# Editing a minibinder against an archaeal carbonic anhydrase

The target is a carbonic anhydrase from Archaea.

Target sequence: MQTQTDELIEQLQEKNKQYQQEYKDIFAQHVEGQSPKIAVLTCADSRVIPELIFNSSVGDLFVVRIAGNISIDETVIASLEYAVNHLNISHLIILGHTHCGAVKAAEETQGSESLLLKEIQDSFCLDESNHVNANLTRQHTLLPKRSKSIQDAIANGSLKLISAMYHLDDGHVEFL

Starting minibinder: QSERSEVTERFYRVADMLIEIAIADGDDDLLELLEEYLEEVETADAAEIEAMRQELKAIFKEIERAARQ

Structure prediction before any mutation:
């Protein structure tokens, strides 16, 4: 049975063939495992791509992307704990970004049943003039309160937790 | 009218965050302090509630500063 043509899927297939050729010499290097030293929790915004922002190669970063770079979801926390406990990362960066659509949605919504929007709204009291900074501050402070193993790793010095802000206007990252 | 209601809501957002922190840290002294604030807010006017909210925000900032060291 013939599959129907889907132009977007065909474009992805063609781009993937180009990727296979361009990177063909590196695939075997990474089949057996990964050893990143840095984990990044950041927004799923299509304009925020940690590997590009940090000019990084395959295997350099362990990346968790979720709208609003929030740290309340159990699976997000478990993924970060895996990086800390299993991969022994030394740095965890919570990377927010200017013009965050999730933060704007939280500003424009009154009373929300959405876990995402409520979590962000609960941060606004921390900085009424800059809600993106408020959200980043909340996620940085609460992540160790939501994970004993992350808290312990910070306390014993094996992990450094860092907040950073990516500026869409010029591409710079402000480390906080 | 709704001014007090709005300030009260903002106060509870800060208080709830501090409660989460205090529970995670096992900080019974902070929990006792927060209970006193929660009792007082029920009879406070809008200006008093805003002052209490700023005091709780200052507590959070101190916790944040310590966490970054």
């Amino acid at each position: 049975m013939q599959t129907q043509t889907d132009e977007l899927i065909e474009q992805l297939q063609e781009k993937n063939k180009q990727y296979q050729q361009e990177y063909k010499d590196i695939f075997a290097q990474h089949v057996e495992g990964q050893s990143p030293k840095i984990a990044v929790l950041t927004c799923a915004d299509s304009r925020v791509i940690p590997e590009l922002i940090f000019n990084s190669s395959v295997g350099d970063l362990f990346v968790v992307r979720i709208a609003g770079n929030i740290s309340i979801d159990e699976t997000v926390i478990a993924s970060l704990e895996y990086a800390v406990n299993h991969l022994n990362i030394s740095h965890l960066i919570i990377l927010g970004h200017t013009h965050c659509g999730a933060v704007k949605a939280a500003e424009e919504t009154q009373g929300s049943e959405s876990l995402l929007l409520k979590e962000i709204q609960d941060s606004f009291c921390l900085d009424e003039s800059n809600h993106v900074n408020a959200n980043l501050t909340r996620q940085h402070t609460l992540l160790p309160k939501r994970s004993k193993s992350i808290q312990d790793a910070i306390a014993n010095g094996s992990l450094k937790l860092i907040s950073a802000m990516y500026h869409l206007d010029d591409g710079h990252v402000e480390f906080l | 009218q709704s001014e007090r209601s709005e300030v009260t809501e903002r106060f509870y957002r800060v208080a709830d965050m501090l409660i989460e922190i205090a529970i995670a840290d096992g900080d019974d002294d902070l929990l006792e302090l927060l209970e006193e604030y929660l009792e007082e807010v029920e009879t406070a006017d809008a200006a008093e509630i805003e002052a209490m909210r700023q005091e709780l925000k200052a507590i959070f900032k101190e916790i944040e500063r310590a966490a970054r060291q």

All structures and effects here are computed rather than measured, with each edit judged by how a structure prediction model rates the interface before and after.

## Round 1

Q: The starting design is our template, the running best on which each edit is made. What does T to V at position 8 do?

A: The edit is predicted to be neutral. This position in the binder's first helix has no stable contact with the target as either threonine or valine, so trading a hydroxyl for a methyl group probably goes unnoticed at the interface. The template keeps T8.

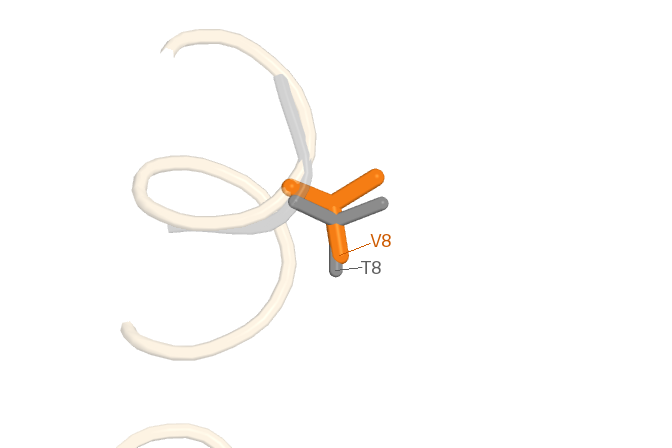
T to V at position 8, with the old side chain in gray and the new one in orange; target residues, blue in close-ups, are too distant to appear here. Throughout, dashed lines are the polar contacts of just the one model drawn; the description keeps to bonds found in a majority of the models.

## Round 2

Q: What happens with I to V at position 21?

A: Predicted affinity decreases. In the first helix, I21 rests against the target's L142 and K145. Valine, one carbon smaller, keeps only K145, and the binder's F60 also loses touch with the target's T137. Isoleucine's extra reach seems to matter for nonpolar packing, and I21 stays.

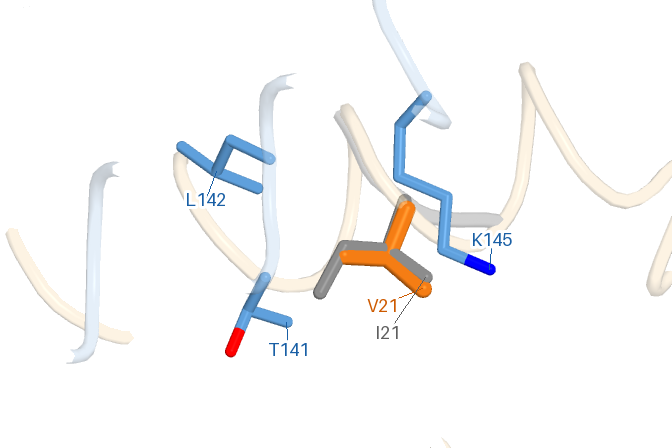
I to V at position 21, with the target's T141, L142 and K145.

## Round 3

Q: How about I to Q at position 21?

A: This is predicted to weaken binding greatly. Where isoleucine meets the target's L142 and K145, glutamine gives no reliable bound arrangement, so there are no new contacts to read. A polar amide is plausibly a poor partner for leucine and the hydrocarbon stem of lysine. The edit is dropped.

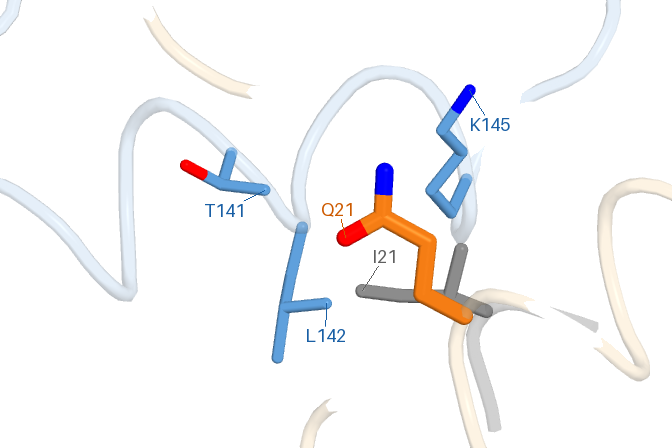
I to Q at position 21, beside the target's T141, L142 and K145.

## Round 4

Q: And I to R at position 21?

A: Predicted affinity falls sharply, and again the binder cannot be placed with confidence. Arginine would bring a positive charge to the spot where isoleucine meets the target's nonpolar L142 and positively charged K145. Together, the three substitutions suggest that this site needs both hydrophobic character and enough length. The template keeps I21.

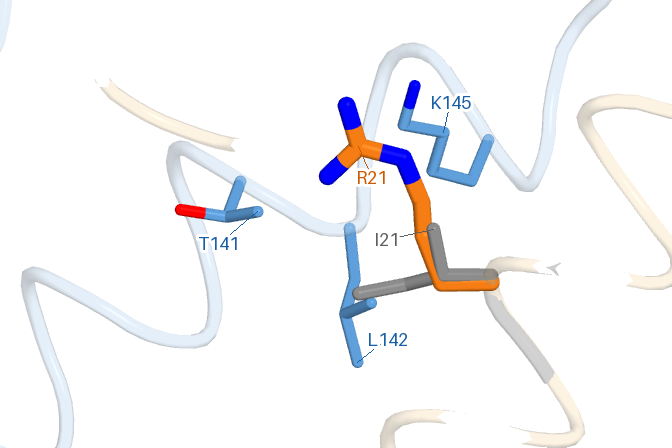
I to R at position 21, laid onto the template's pose, with the target's T141, L142 and K145.

## Round 5

Q: In the binder's third helix, what comes of K to W at position 57?

A: It is predicted to diminish binding. K57 lies against the target's L126 and donates a hydrogen bond to the backbone of its C125. Tryptophan keeps the packing but not the bond. The cost could come from that loss or from fitting a bulky, rigid ring here, and this round alone cannot separate the two. K57 stays.

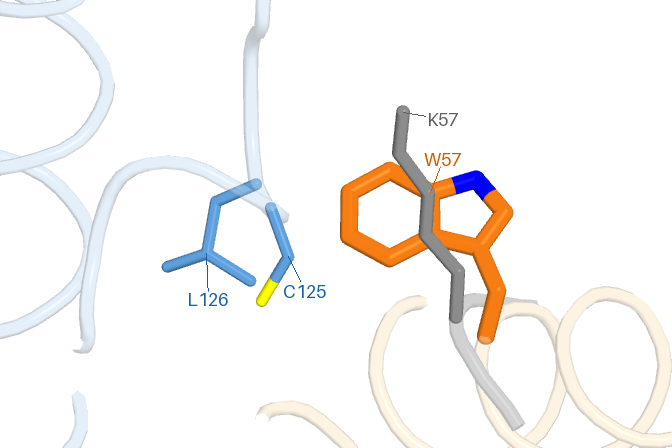
K to W at position 57, with the target's C125 and L126.

## Round 6

Q: What is the effect of A to V at position 24?

A: The edit is predicted to be strongly deleterious. A24, in the first helix, sets its methyl group against the target's K145, whereas the valine variant has no dependable bound structure. A branched side chain may crowd this spot, and valine also suits helices less well than alanine. The template is unchanged.

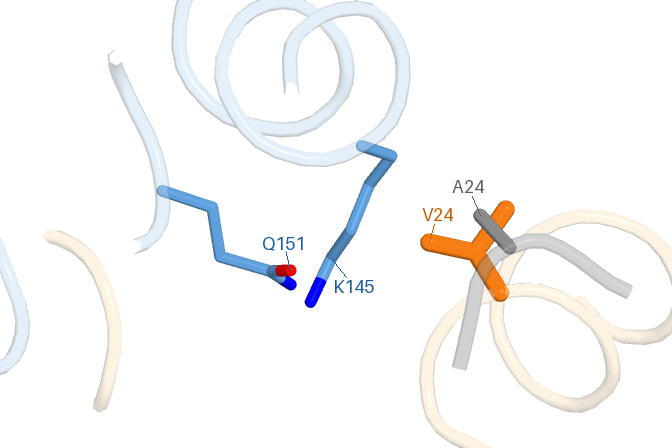
A to V at position 24, near the target's K145 and Q151.

## Round 7

Q: How does K to W at position 61 fare?

A: Predicted affinity is about the same. K61, in the third helix, only grazes the target's L126, while tryptophan settles against its T137. Hydrogen bonds also appear from the binder's D25 and E64 to the target's Q151 and H140, respectively. The contacts do not explain why these additions bring no gain, and the edit is not kept.

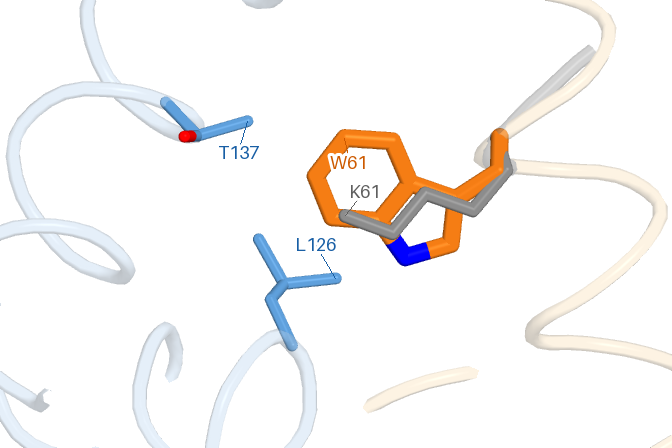
K to W at position 61, with the target's L126 and T137.

## Round 8

Q: What does A to V at position 67 do?

A: It is predicted to strengthen binding. A67, near the end of the third helix, has no consistent contact with the target, but valine reaches the target's T141. Its added methyl groups probably extend the packed surface at the edge of the interface. V67 joins the template.

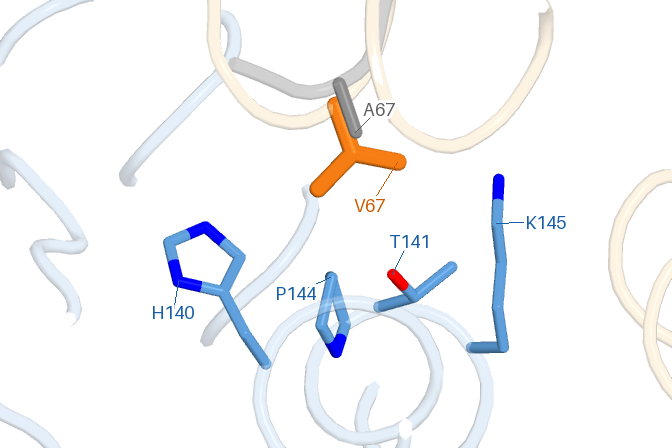
A to V at position 67, with the target's H140, T141, P144 and K145.

## Round 9

Q: What follows from E to D at position 64?

A: Binding is predicted to weaken. E64, in the third helix, leans on the target's T137. Aspartate has the same charge on a shorter chain, and it trades that packing for a hydrogen bond to the target's T141. The bond apparently does not make up for glutamate's reach, so E64 stays.

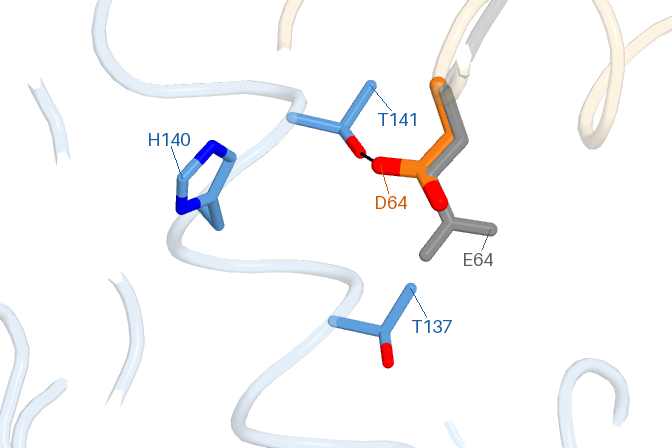
E to D at position 64, beside the target's T137, H140 and T141.

## Round 10

Q: Back in the first helix, what about A to W at position 24?

A: Predicted affinity drops steeply. Alanine touches only the target's K145, while tryptophan spreads over the target's K145, R146, S147, K148 and Q151, and hydrogen bonds to the last of these. Contacts alone do not account for the result. Since valine also fares badly, a reasonable inference is that the helix needs a small residue here to sit properly. The template keeps A24.

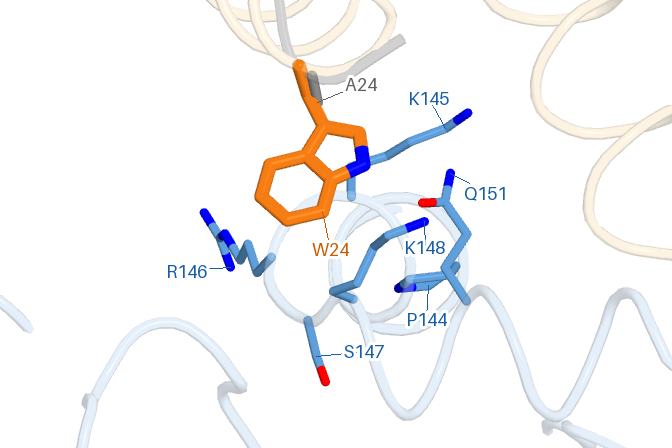
A to W at position 24, with the target's P144, K145, R146, S147, K148 and Q151.

## Round 11

Q: What happens with K to F at position 61?

A: This edit is predicted to boost binding. Lysine merely brushes the target's L126, but phenylalanine packs against both L126 and T137, and the binder's E64 gains contact with the target's T141. Tryptophan at this position engages only T137 and is predicted to be neutral, so the ring's fit seems to count for more than its size. F61 is carried forward.

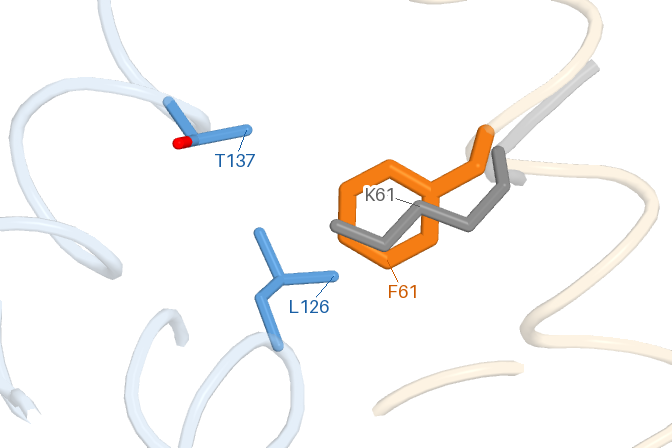
K to F at position 61, with the target's L126 and T137.

## Round 12

Q: What do R to K at position 10 and R to A at position 53 do together?

A: Predicted affinity increases. In the first helix, R10 has no lasting contact, while K10 lightly touches the target's C125 and E128. In the third helix, R53 skims the target's C125, and alanine gives up that contact.

Nearby, the binder's R13 gains packing on the target's Q121 and a salt bridge to its D122. The binder's M17 shifts off the target's L142 and regains R138, and the binder's F60 loses the target's T137. Removing the bulky arginines may let neighbouring side chains settle, but neither edit can be credited alone. Both enter the template.

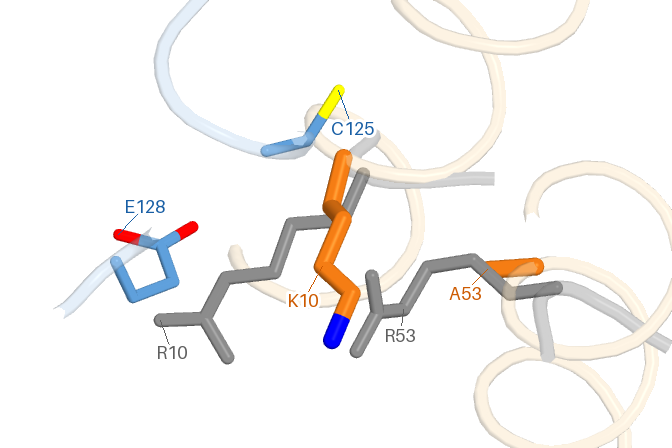
R to K at position 10 and R to A at position 53, with the target's C125 and E128.

## Round 13

Q: How does I to R at position 59 turn out?

A: Predicted binding is essentially unchanged. Although this position is in the third helix, neither side chain makes a steady contact with the target, which probably explains why such a large chemical change is tolerated. I59 stays.

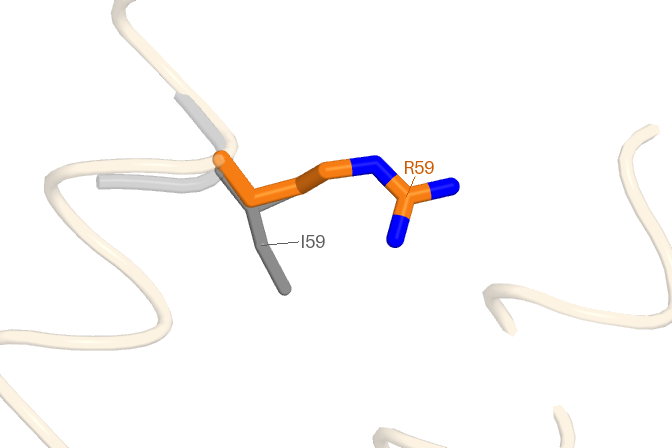
I to R at position 59, with no target residue near enough to draw.

## Round 14

Q: What is the effect of K to L at position 57?

A: It is predicted to be neutral. In this template, K57 packs against the target's C125 and L126 and hydrogen bonds to the C125 backbone. Leucine retains only the L126 contact. The bond therefore looks dispensable, and tryptophan's predicted cost in round 5 more likely reflects its bulk or shape, though the templates differ. The template keeps K57.

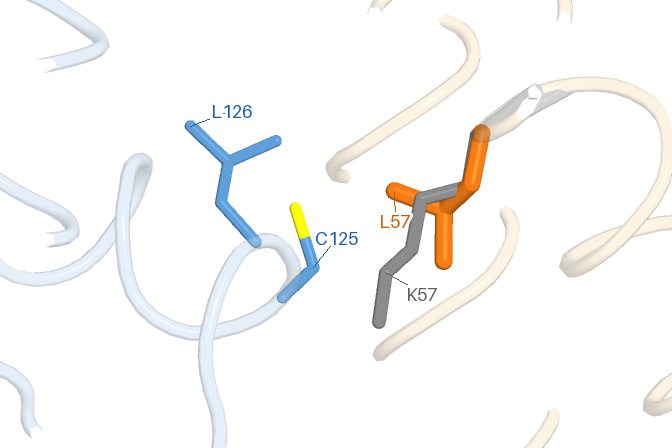
K to L at position 57, beside the target's C125 and L126.

## Round 15

Q: What comes of F to L at position 60?

A: The edit is predicted to diminish binding severely. From the third helix, F60 spans the target's L126 and T141, whereas leucine reaches only L126. The binder's E64 also loses T141. New packing appears from the binder's M17 to the target's T141 and L142, and from the binder's E20 to L142, but it seems a poor substitute for the broad aromatic ring. F60 stays.

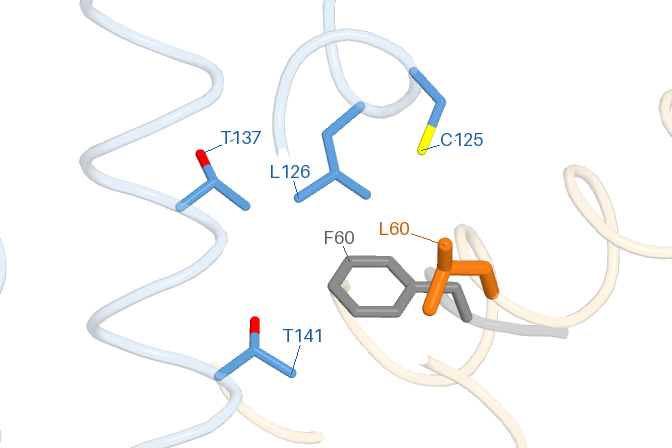
F to L at position 60, with the target's C125, L126, T137 and T141.

## Round 16

Q: What does A to F at position 53 do?

A: It is predicted to be beneficial. Alanine has no stable contact here, while phenylalanine lies against the target's C125, and the binder's F61 recovers its contact with the target's T137. Aromatic rings often pack well against cysteine's sulfur, which may contribute to the gain. F53 joins the template.

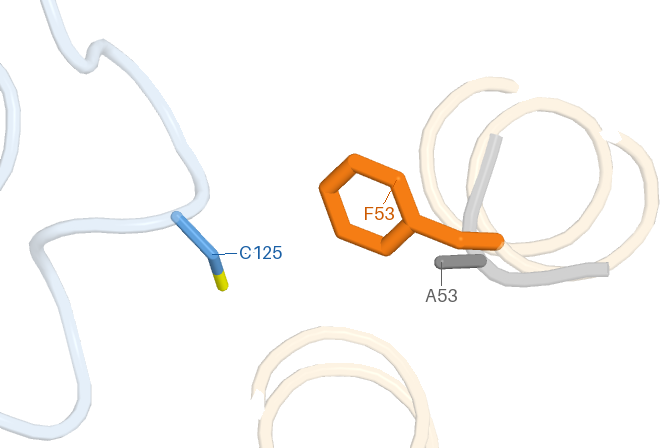
A to F at position 53, with the target's C125.

## The resulting design

The best design overall is the template after round 16. It carries R to K at position 10, R to F at position 53 (by way of alanine), K to F at position 61 and A to V at position 67. Its interface is modelled with confidence, and it is predicted to bind far more strongly than the starting design.

Final sequence: QSERSEVTEKFYRVADMLIEIAIADGDDDLLELLEEYLEEVETADAAEIEAMFQELKAIFFEIERAVRQ

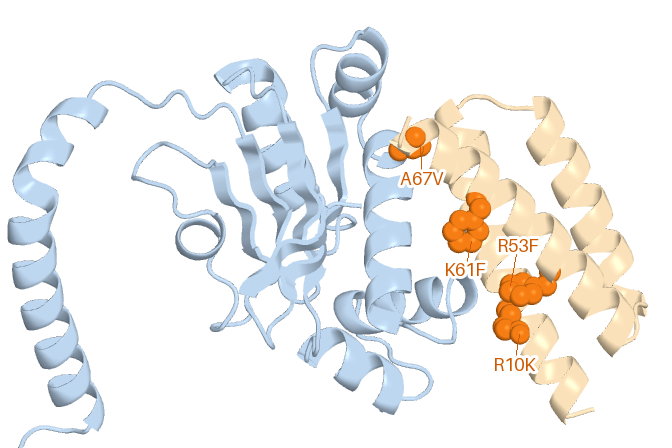
The whole final complex, with the target in pale blue, the binder in pale orange and the side chains that differ from the start as orange spheres.

## What this target wants from a binder

Along the binder's first helix, the predictions favor nonpolar packing flanked by complementary charges. M17 covers the target's L126 and R138, and I21 meets its L142 and K145. Position 21 does best with isoleucine, and position 24 with a small alanine. The binder's R13, E20 and D25 form salt bridges to the target's D122, R146 and K145, respectively, though no edit tests them.

Along the third helix, the predictions favor phenylalanine at position 53 against the target's C125, at position 60 across its L126 and T141, and at position 61 across its L126 and T137. Glutamate's length suits position 64. Valine suits position 67, where it meets the target's T141 at first and P144 in the final model. Position 57 accepts lysine or leucine against the target's L126.

The predictions argue against a shorter, polar or charged residue at binder position 21, added bulk at 24, tryptophan at 57, leucine at 60 and aspartate at 64. They also suggest judging a side chain by how it fits, since the extra contacts that come with tryptophan at 24 or 61 bring no predicted gain in affinity.